# Mutating a nanobody against procollagen-proline 4-dioxygenase

The target was procollagen-proline 4-dioxygenase from a flowering plant (Mesangiospermae).

Target sequence, possibly a single domain: MVARTSSGTFLARGRDEIVRTIEKRISDFTCIPIEHGEGLQILHYEVGQKFEPHYDYFQNEFNIKNGGQRMATVLMYLSDVEEGGETVFPAAKGNVSAVALSQSGKKGLSVKPKMGDALLFWSMKPDGTLDSSSLHGACPVIKGNKWSSTKWLHVGEYKAY

Starting nanobody, numbered sequentially along the chain: QVQLVESGGGSVQAGGSLRLSCAASGYTSDITTMAWFRQAPGKGDERVAVINIYFGYTNYADSVKGRFTISQDNAKNTVYLQMNSLKPEDTALYYCASRGKYSIISTGENWGQGTQVTVSS

Computed backbone of the complex, before any changes:
Amino acid sequence: MVARTSSGTFLARGRDEIVRTIEKRISDFTCIPIEHGEGLQILHYEVGQKFEPHYDYFQNEFNIKNGGQRMATVLMYLSDVEEGGETVFPAAKGNVSAVALSQSGKKGLSVKPKMGDALLFWSMKPDGTLDSSSLHGACPVIKGNKWSSTKWLHVGEYKAY
Amino acid sequence: QVQLVESGGGSVQAGGSLRLSCAASGYTSDITTMAWFRQAPGKGDERVAVINIYFGYTNYADSVKGRFTISQDNAKNTVYLQMNSLKPEDTALYYCASRGKYSIISTGENWGQGTQVTVSS
């Protein structure tokens, strides 16, 4: 069945000045070259829409032919969400950053969407192996609309068409 | 939690060199990036160098490119800043910062207390 019930589109890498500025800022922050990134995904979640827990890294050889494995994700929140819509990491352990758990009481890490925030997380460990603690999903939107943008960053150069 | 301790600061004449160290302890296996910042008197913070601990990528502020080099020694959980061709305008409190596996870009850095670098004419 459908793991994600939102709608989305991709903006080509480098398509306009706004996209290039965003891509430059991401590269400056992550130290990952611009050319390792996919196009910028835009997602919209209406009330009731969600994304079940998943990994961003690929589990098949087909998807890694272009640029190799996904190493990091930058998730940008383009709107506030009145209620719901948290990004959750059910397998998060140890000393997480300054992002506090929500009042939900669920295990793991929960990040409230806040317009202008960008969440960086890594799907690979320093030794090059995949990090299962990157399992994440989007809770259902309860009130409002959730707009987000995703930049996936690869270990090698990603050829954009 | 991650604790960061800087060392290696001091006074040096213009044209000289210093090497700063930032030793990390605690949950160091979750560190993904480390950075050096500096704060000169009466000025805001400037991020001078960043290293991606996971993959070794680096980035530098334009003001220090070609003069400063950030590097790491994962066996010692330590990041270094080699500062060459120092100028009086490099005088500042230098401190390191780290980010874990999950971070909000606008917040969430851990940082140390800093080490003073003074460059005299």
């Amino acid at each position: 069945m459908v793991a994600r019930t939102s709608s989305g589109t991709f903006l080509a890498r480098g398509r306009d000045e706004i996209v290039r500025t965003i891509e430059k800022r991401i590269s400056d922050f992550t130290c990952i070259p611009i050319e390792h990134g996919e196009g910028l995904q835009i997602l919209h979640y209406e009330v009731g829409q969600k994304f079940e827990p998943h990994y961003d890294y690929f589990q098949n050889e087909f998807n890694i032919k272009n640029g190799g494995q996904r190493m990091a994700t930058v998730l940008m929140y383009l709107s506030d969400v009145e209620e719901g819509g948290e990004t959750v990491f059910p397998a998060a352990k140890g000393n997480v950053s300054a992002v506090a758990l929500s009042q939900s009481g669920k295990k793991g890490l929960s990040v409230k969407p806040k317009m202008g925030d960008a969440l960086l997380f890594w799907s690979m460990k320093p030794d090059g192996t995949l990090d299962s603690s990157s399992l994440h999903g989007a809770c259902p939107v309860i009130k409002g609309n959730k707009w987000s943008s995703t930049k996936w960053l690869h270990v090698g150069e990603y050829k954009a068409y | 939690q991650v604790q960061l301790v800087e060392s290696g600061g001091g006074s040096v004449q213009a044209g000289g060199s210093l090497r700063l160290s930032c030793a990390a302890s605690g949950y160091t296996s979750d560190i993904t990036t480390m950075a050096w910042f500096r704060q000169a008197p009466g000025k805001g913070d400037e991020r001078v160098a960043v290293i991606n601990i996971y993959f070794g990528y680096t980035n530098y502020a334009d003001s220090v490119k070609g003069r400063f080099t950030i590097s790491q020694d994962n066996a010692k959980n330590t990041v270094y800043l080699q500062m060459n061709s120092l100028k009086p305008e490099d005088t500042a409190l230098y401190y390191c910062a780290s980010r874990g596996k999950y971070s909000i870009i606008s917040t969430g850095e851990n940082w140390g207390q800093g080490t003073q670098v003074t460059v005299s004419s």

All structures and binding outcomes here were predicted by computation, not measured.

## S103A

The first variant, S103A in CDR3, left the modelled interface about as good as that of its parent, the starting nanobody. Serine and alanine made the same backbone hydrogen bond to target Leu120, which needs no particular side chain. The mutation was not kept.

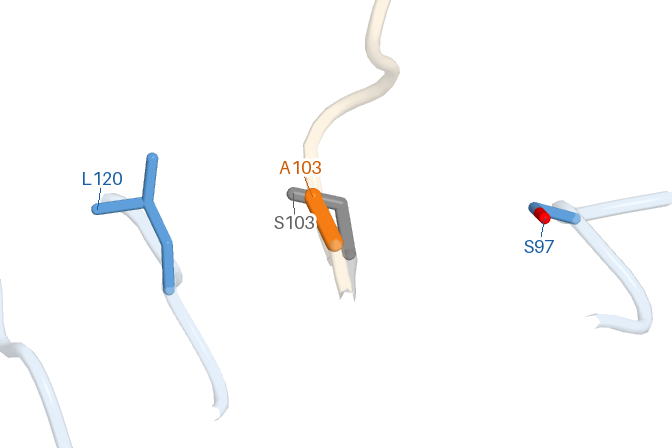
S103A near target Ser97 and Leu120, with the old side chain gray, the new one orange and target residues blue. In every panel, a dashed line is a polar contact in that particular model; only those that persist from model to model count as bonds in the text.

## F55G

The calculation was indifferent to F55G in CDR2. Phenylalanine had rested against target Met71, Trp122 and Met124, whereas glycine made no lasting contact. The ring stayed, although it apparently contributed little.

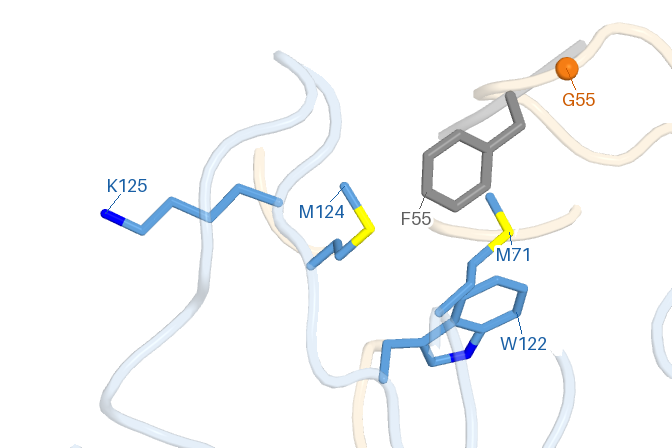
F55G beside target Met71, Trp122 and Met124.

## I105F

I105F in CDR3 was expected to leave affinity unchanged and was set aside. Like isoleucine, phenylalanine lay against target Phe29 and Ala118 and bonded to the Ala118 backbone. It also reached target Val74, suggesting room for a larger hydrophobic group but no reward for it.

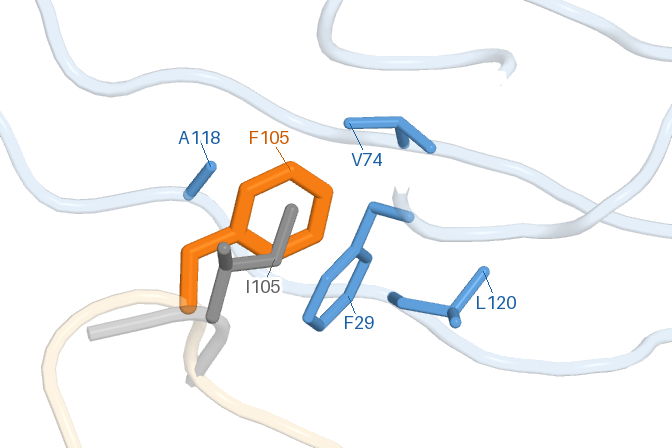
I105F among target Phe29, Val74 and Ala118.

## Y102W

With Y102W in CDR3, the modelled interface held level, and tyrosine stayed. Both rings touched target Phe89, Ala92 and Leu109. Tryptophan gave up contact with target Val96 and hydrogen bonding to Ser133, instead leaning on Phe121 and Ser133, perhaps an even trade.

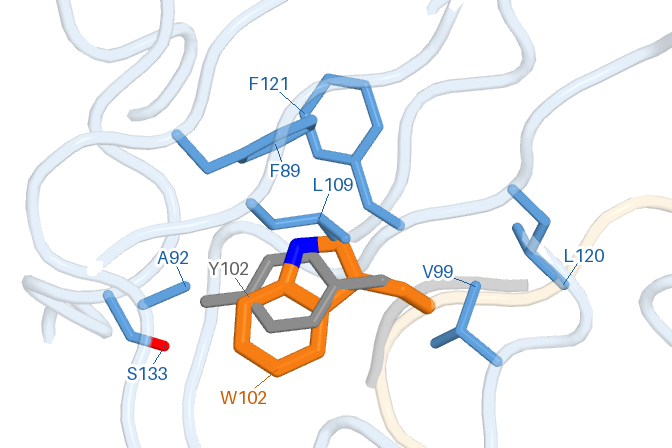
Y102W with target Phe89, Leu109, Phe121 and Ser133.

## I104N

Predicted affinity hardly moved with I104N in CDR3, which was not retained. Isoleucine had contacted target Val99, Asp117 and Leu119, while asparagine hydrogen-bonded to Asp117. This mixed patch seemed to accept either nonpolar packing or a polar partner.

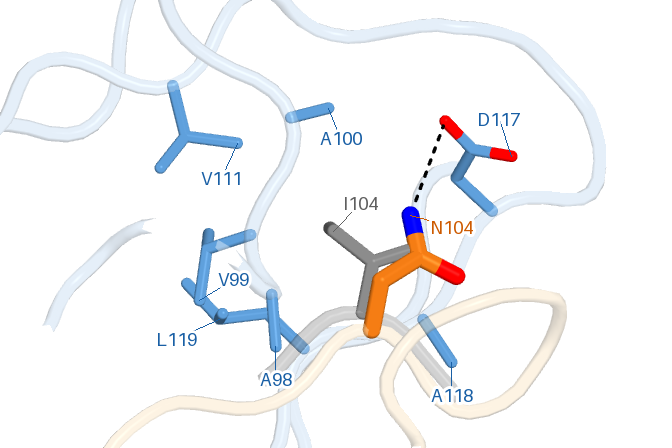
I104N near target Val99, Asp117 and Leu119.

## Y57R

Y57R in CDR2 improved the modelled interface, and this variant became the parent. Tyrosine had covered target Cys31, Ile32, Pro33 and Met71 and hydrogen-bonded to the Val155 backbone. Arginine kept only Pro33.

The gains appeared nearby: binder Tyr54 bonded to the backbone of target Met124, while binder Asn59 bonded to that of target Ser27 and touched Cys31. Replacing a rigid ring with a flexible chain may have let the loop settle better, since arginine's own contacts did not explain the result.

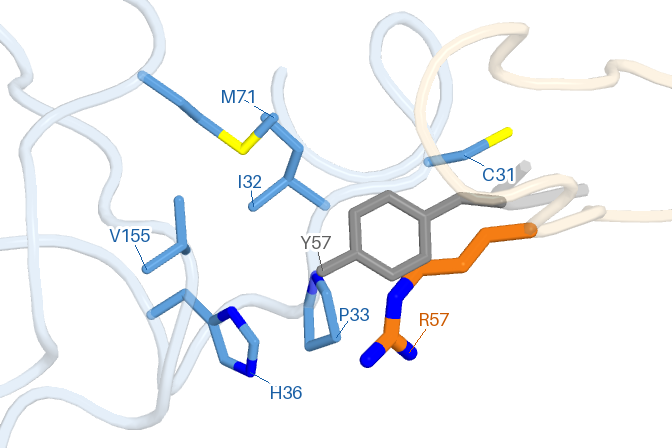
Y57R alongside target Cys31, Ile32, Pro33 and Met71.

## N59E

On the Y57R parent, N59E in CDR2 was expected to reduce affinity and was dropped. Glutamate still touched target Cys31 but lost asparagine's hydrogen bond to the Ser27 backbone, and it sat close to target Asp28. Swapping a neutral hydrogen-bond donor for a carboxylate beside another negative charge probably outweighed the bonds gained elsewhere.

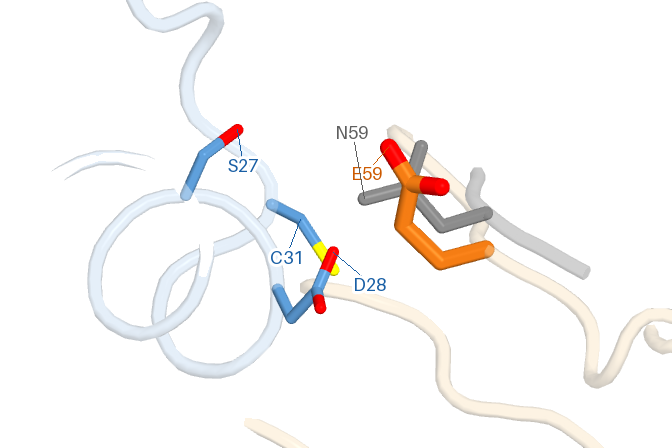
N59E next to target Ser27, Asp28 and Cys31.

## Y102F

Y102F was neither favored nor disfavored by the calculation, so the parent stood. Removing the hydroxyl ended hydrogen bonding to target Ser133, but the ring held on to Phe89, Ala92 and Leu109 and added packing against Val96, Phe121 and Ser133. As with tryptophan, aromatic contact seemed able to compensate.

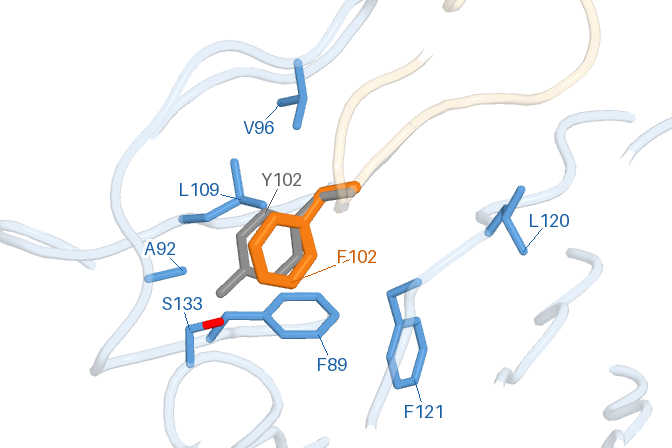
Y102F among target Phe89, Val96, Phe121 and Ser133.

## T107L

No change in affinity was predicted for T107L in CDR3, and it was left behind. Threonine only grazed target Ala98, and leucine merely brushed Val99. The position was probably too peripheral for extra hydrophobic surface to be buried.

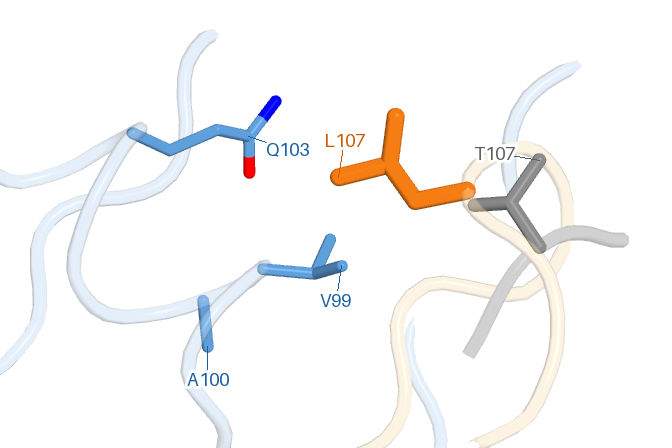
T107L near target Val99, Ala100 and Gln103.

## F55V

The modelled interface fared about the same with F55V, which was not adopted. In this parent, phenylalanine lay against target Met71 and Val155, whereas valine scarcely reached Met71. Together with the glycine variant, this suggested that the ring was dispensable.

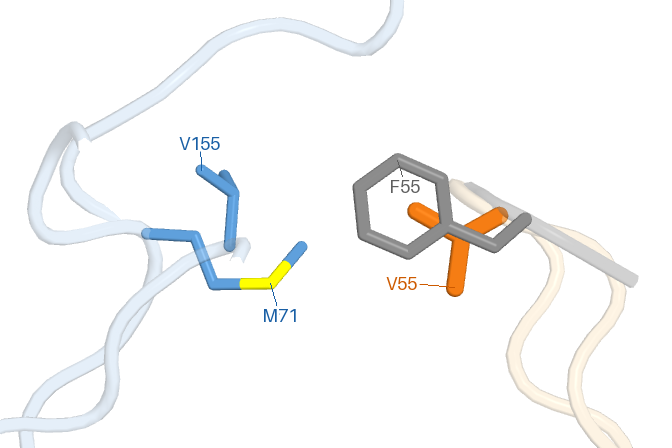
F55V beside target Met71 and Val155.

## Y54V

With Y54V in CDR2, the modelled interface deteriorated, so tyrosine was retained. It had spanned target Met71, Trp122, Met124, Lys125 and Pro126 and hydrogen-bonded to the Met124 backbone. Valine reached only Pro126. A short branched side chain presumably could not cover this broad, largely nonpolar surface, and it had no hydroxyl to offer.

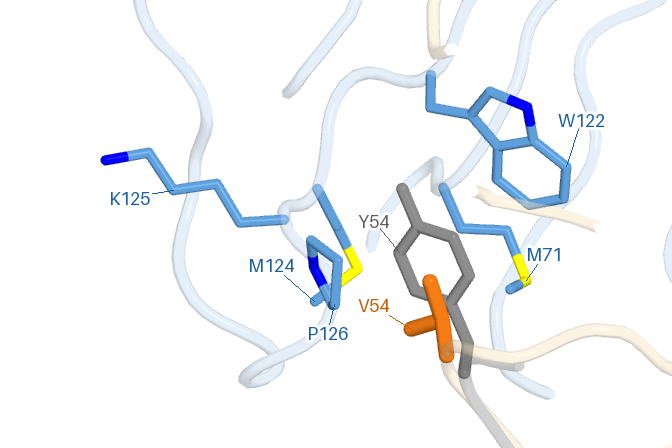
Y54V with target Met71, Trp122, Met124 and Pro126.

## V50R

The calculation favored V50R in CDR2, which joined Y57R in a new parent. Valine had touched only target Cys31. Arginine preserved that contact, extended to Phe29 and hydrogen-bonded to the Asp28 backbone. Its long aliphatic stem and hydrogen-donating tip plausibly suited this mix of nonpolar side chains and accessible backbone.

Elsewhere, binder Thr33 gained contact with target Trp122, while binder Arg47 left target Phe29 and binder Asn59 lost its bond to target Ser27.

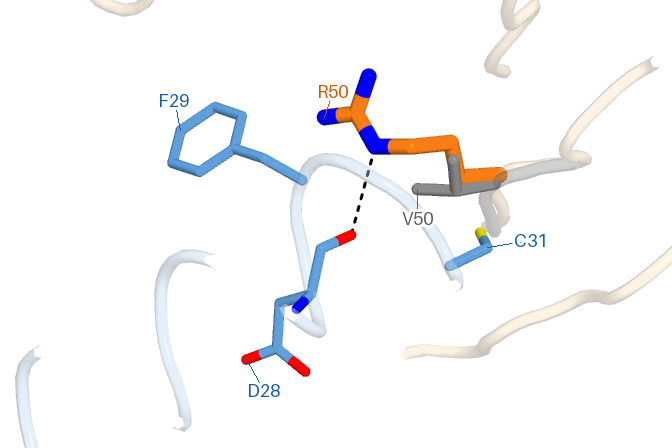
V50R alongside target Asp28, Phe29 and Cys31.

## S103A with V50R and Y57R

Repeated on the parent carrying both arginines, S103A was disfavored by the calculation and discarded. The backbone bond to target Leu120 persisted, and binder Ile104 even gained contact with target Val99, so the contacts did not explain the decline. A mutation that was neutral in one parent proved costly in another.

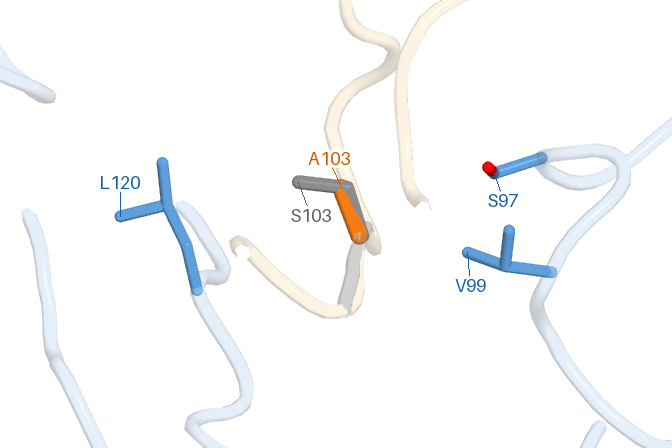
S103A near target Ser97, Val99 and Leu120.

## Y54V with V50R and Y57R

On this same parent, Y54V was again expected to reduce affinity and was rejected. Valine kept target Pro126 but lost Met71, Trp122, Met124 and Lys125, along with the hydrogen bond. The same loss in both backgrounds strengthened the case for a large side chain here.

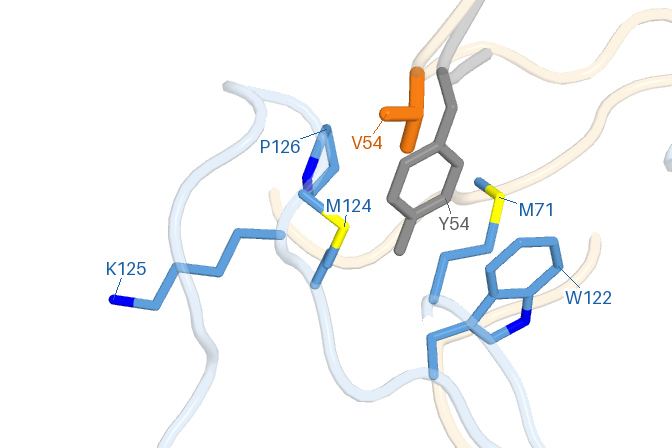
Y54V beside target Trp122, Met124, Lys125 and Pro126.

## E109Y

The modelled interface deteriorated sharply with E109Y in CDR3, and glutamate stayed. Neither side chain made steady contact with the target. However, binder Thr33 lost contact with target Trp122, and binder Asn59 lost a hydrogen bond to the target Asp28 backbone. Glutamate may have supported the loop's shape or the charge balance, but the contacts alone did not account for so large an effect.

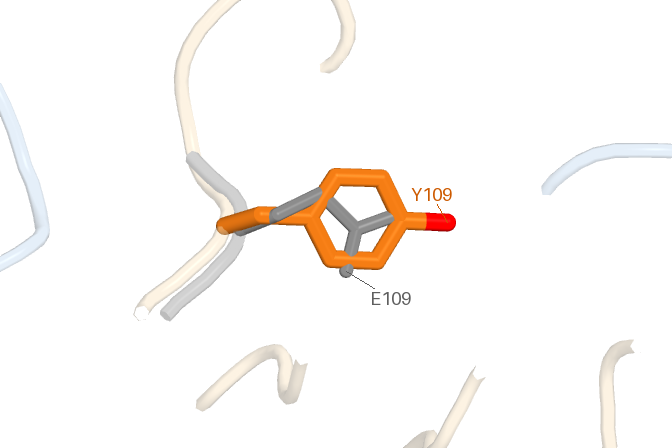
E109Y, with no target residue close enough to be drawn.

## The resulting design and what the target wants

The best design carried V50R and Y57R, and its confidently modelled interface was far better than the starting one.

Final nanobody: QVQLVESGGGSVQAGGSLRLSCAASGYTSDITTMAWFRQAPGKGDERVARINIYFGRTNYADSVKGRFTISQDNAKNTVYLQMNSLKPEDTALYYCASRGKYSIISTGENWGQGTQVTVSS

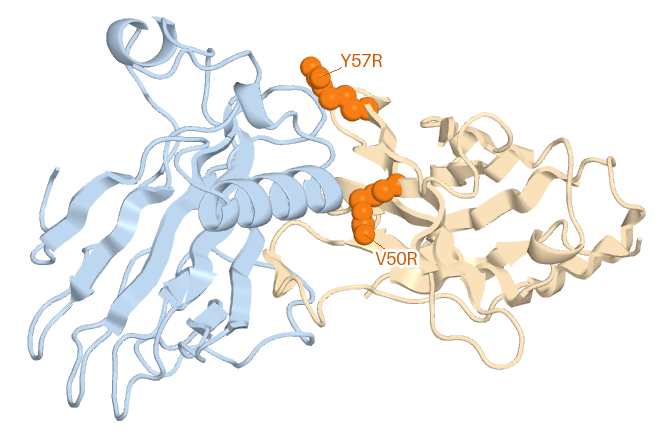
The final complex, with the target pale blue, the binder pale orange and the V50R and Y57R side chains as orange spheres.

In CDR2, the predictions favored Arg50 reaching target Asp28, Phe29 and Cys31, arginine over tyrosine at position 57 beside target Pro33, and the broad ring of Tyr54 across the target's Trp122 and Met124 patch. Binder position 55 tolerated small residues.

In CDR3, the favored design had an aromatic residue at 102 against target Phe89 and Leu109, a hydrophobic one at 105 against target Phe29, and backbone bonds from positions 101, 103 and 105 to target Trp122, Leu120 and Ala118. Binder Lys101, never mutated, formed a salt bridge with target Asp131, while position 104 accepted isoleucine or asparagine.

The predictions argued against glutamate at binder position 59 near target Asp28, shrinking Tyr54 to valine, and alanine at 103 once both arginines were present. They weighed most heavily against tyrosine in place of binder Glu109, even though that residue had no steady contact with the target.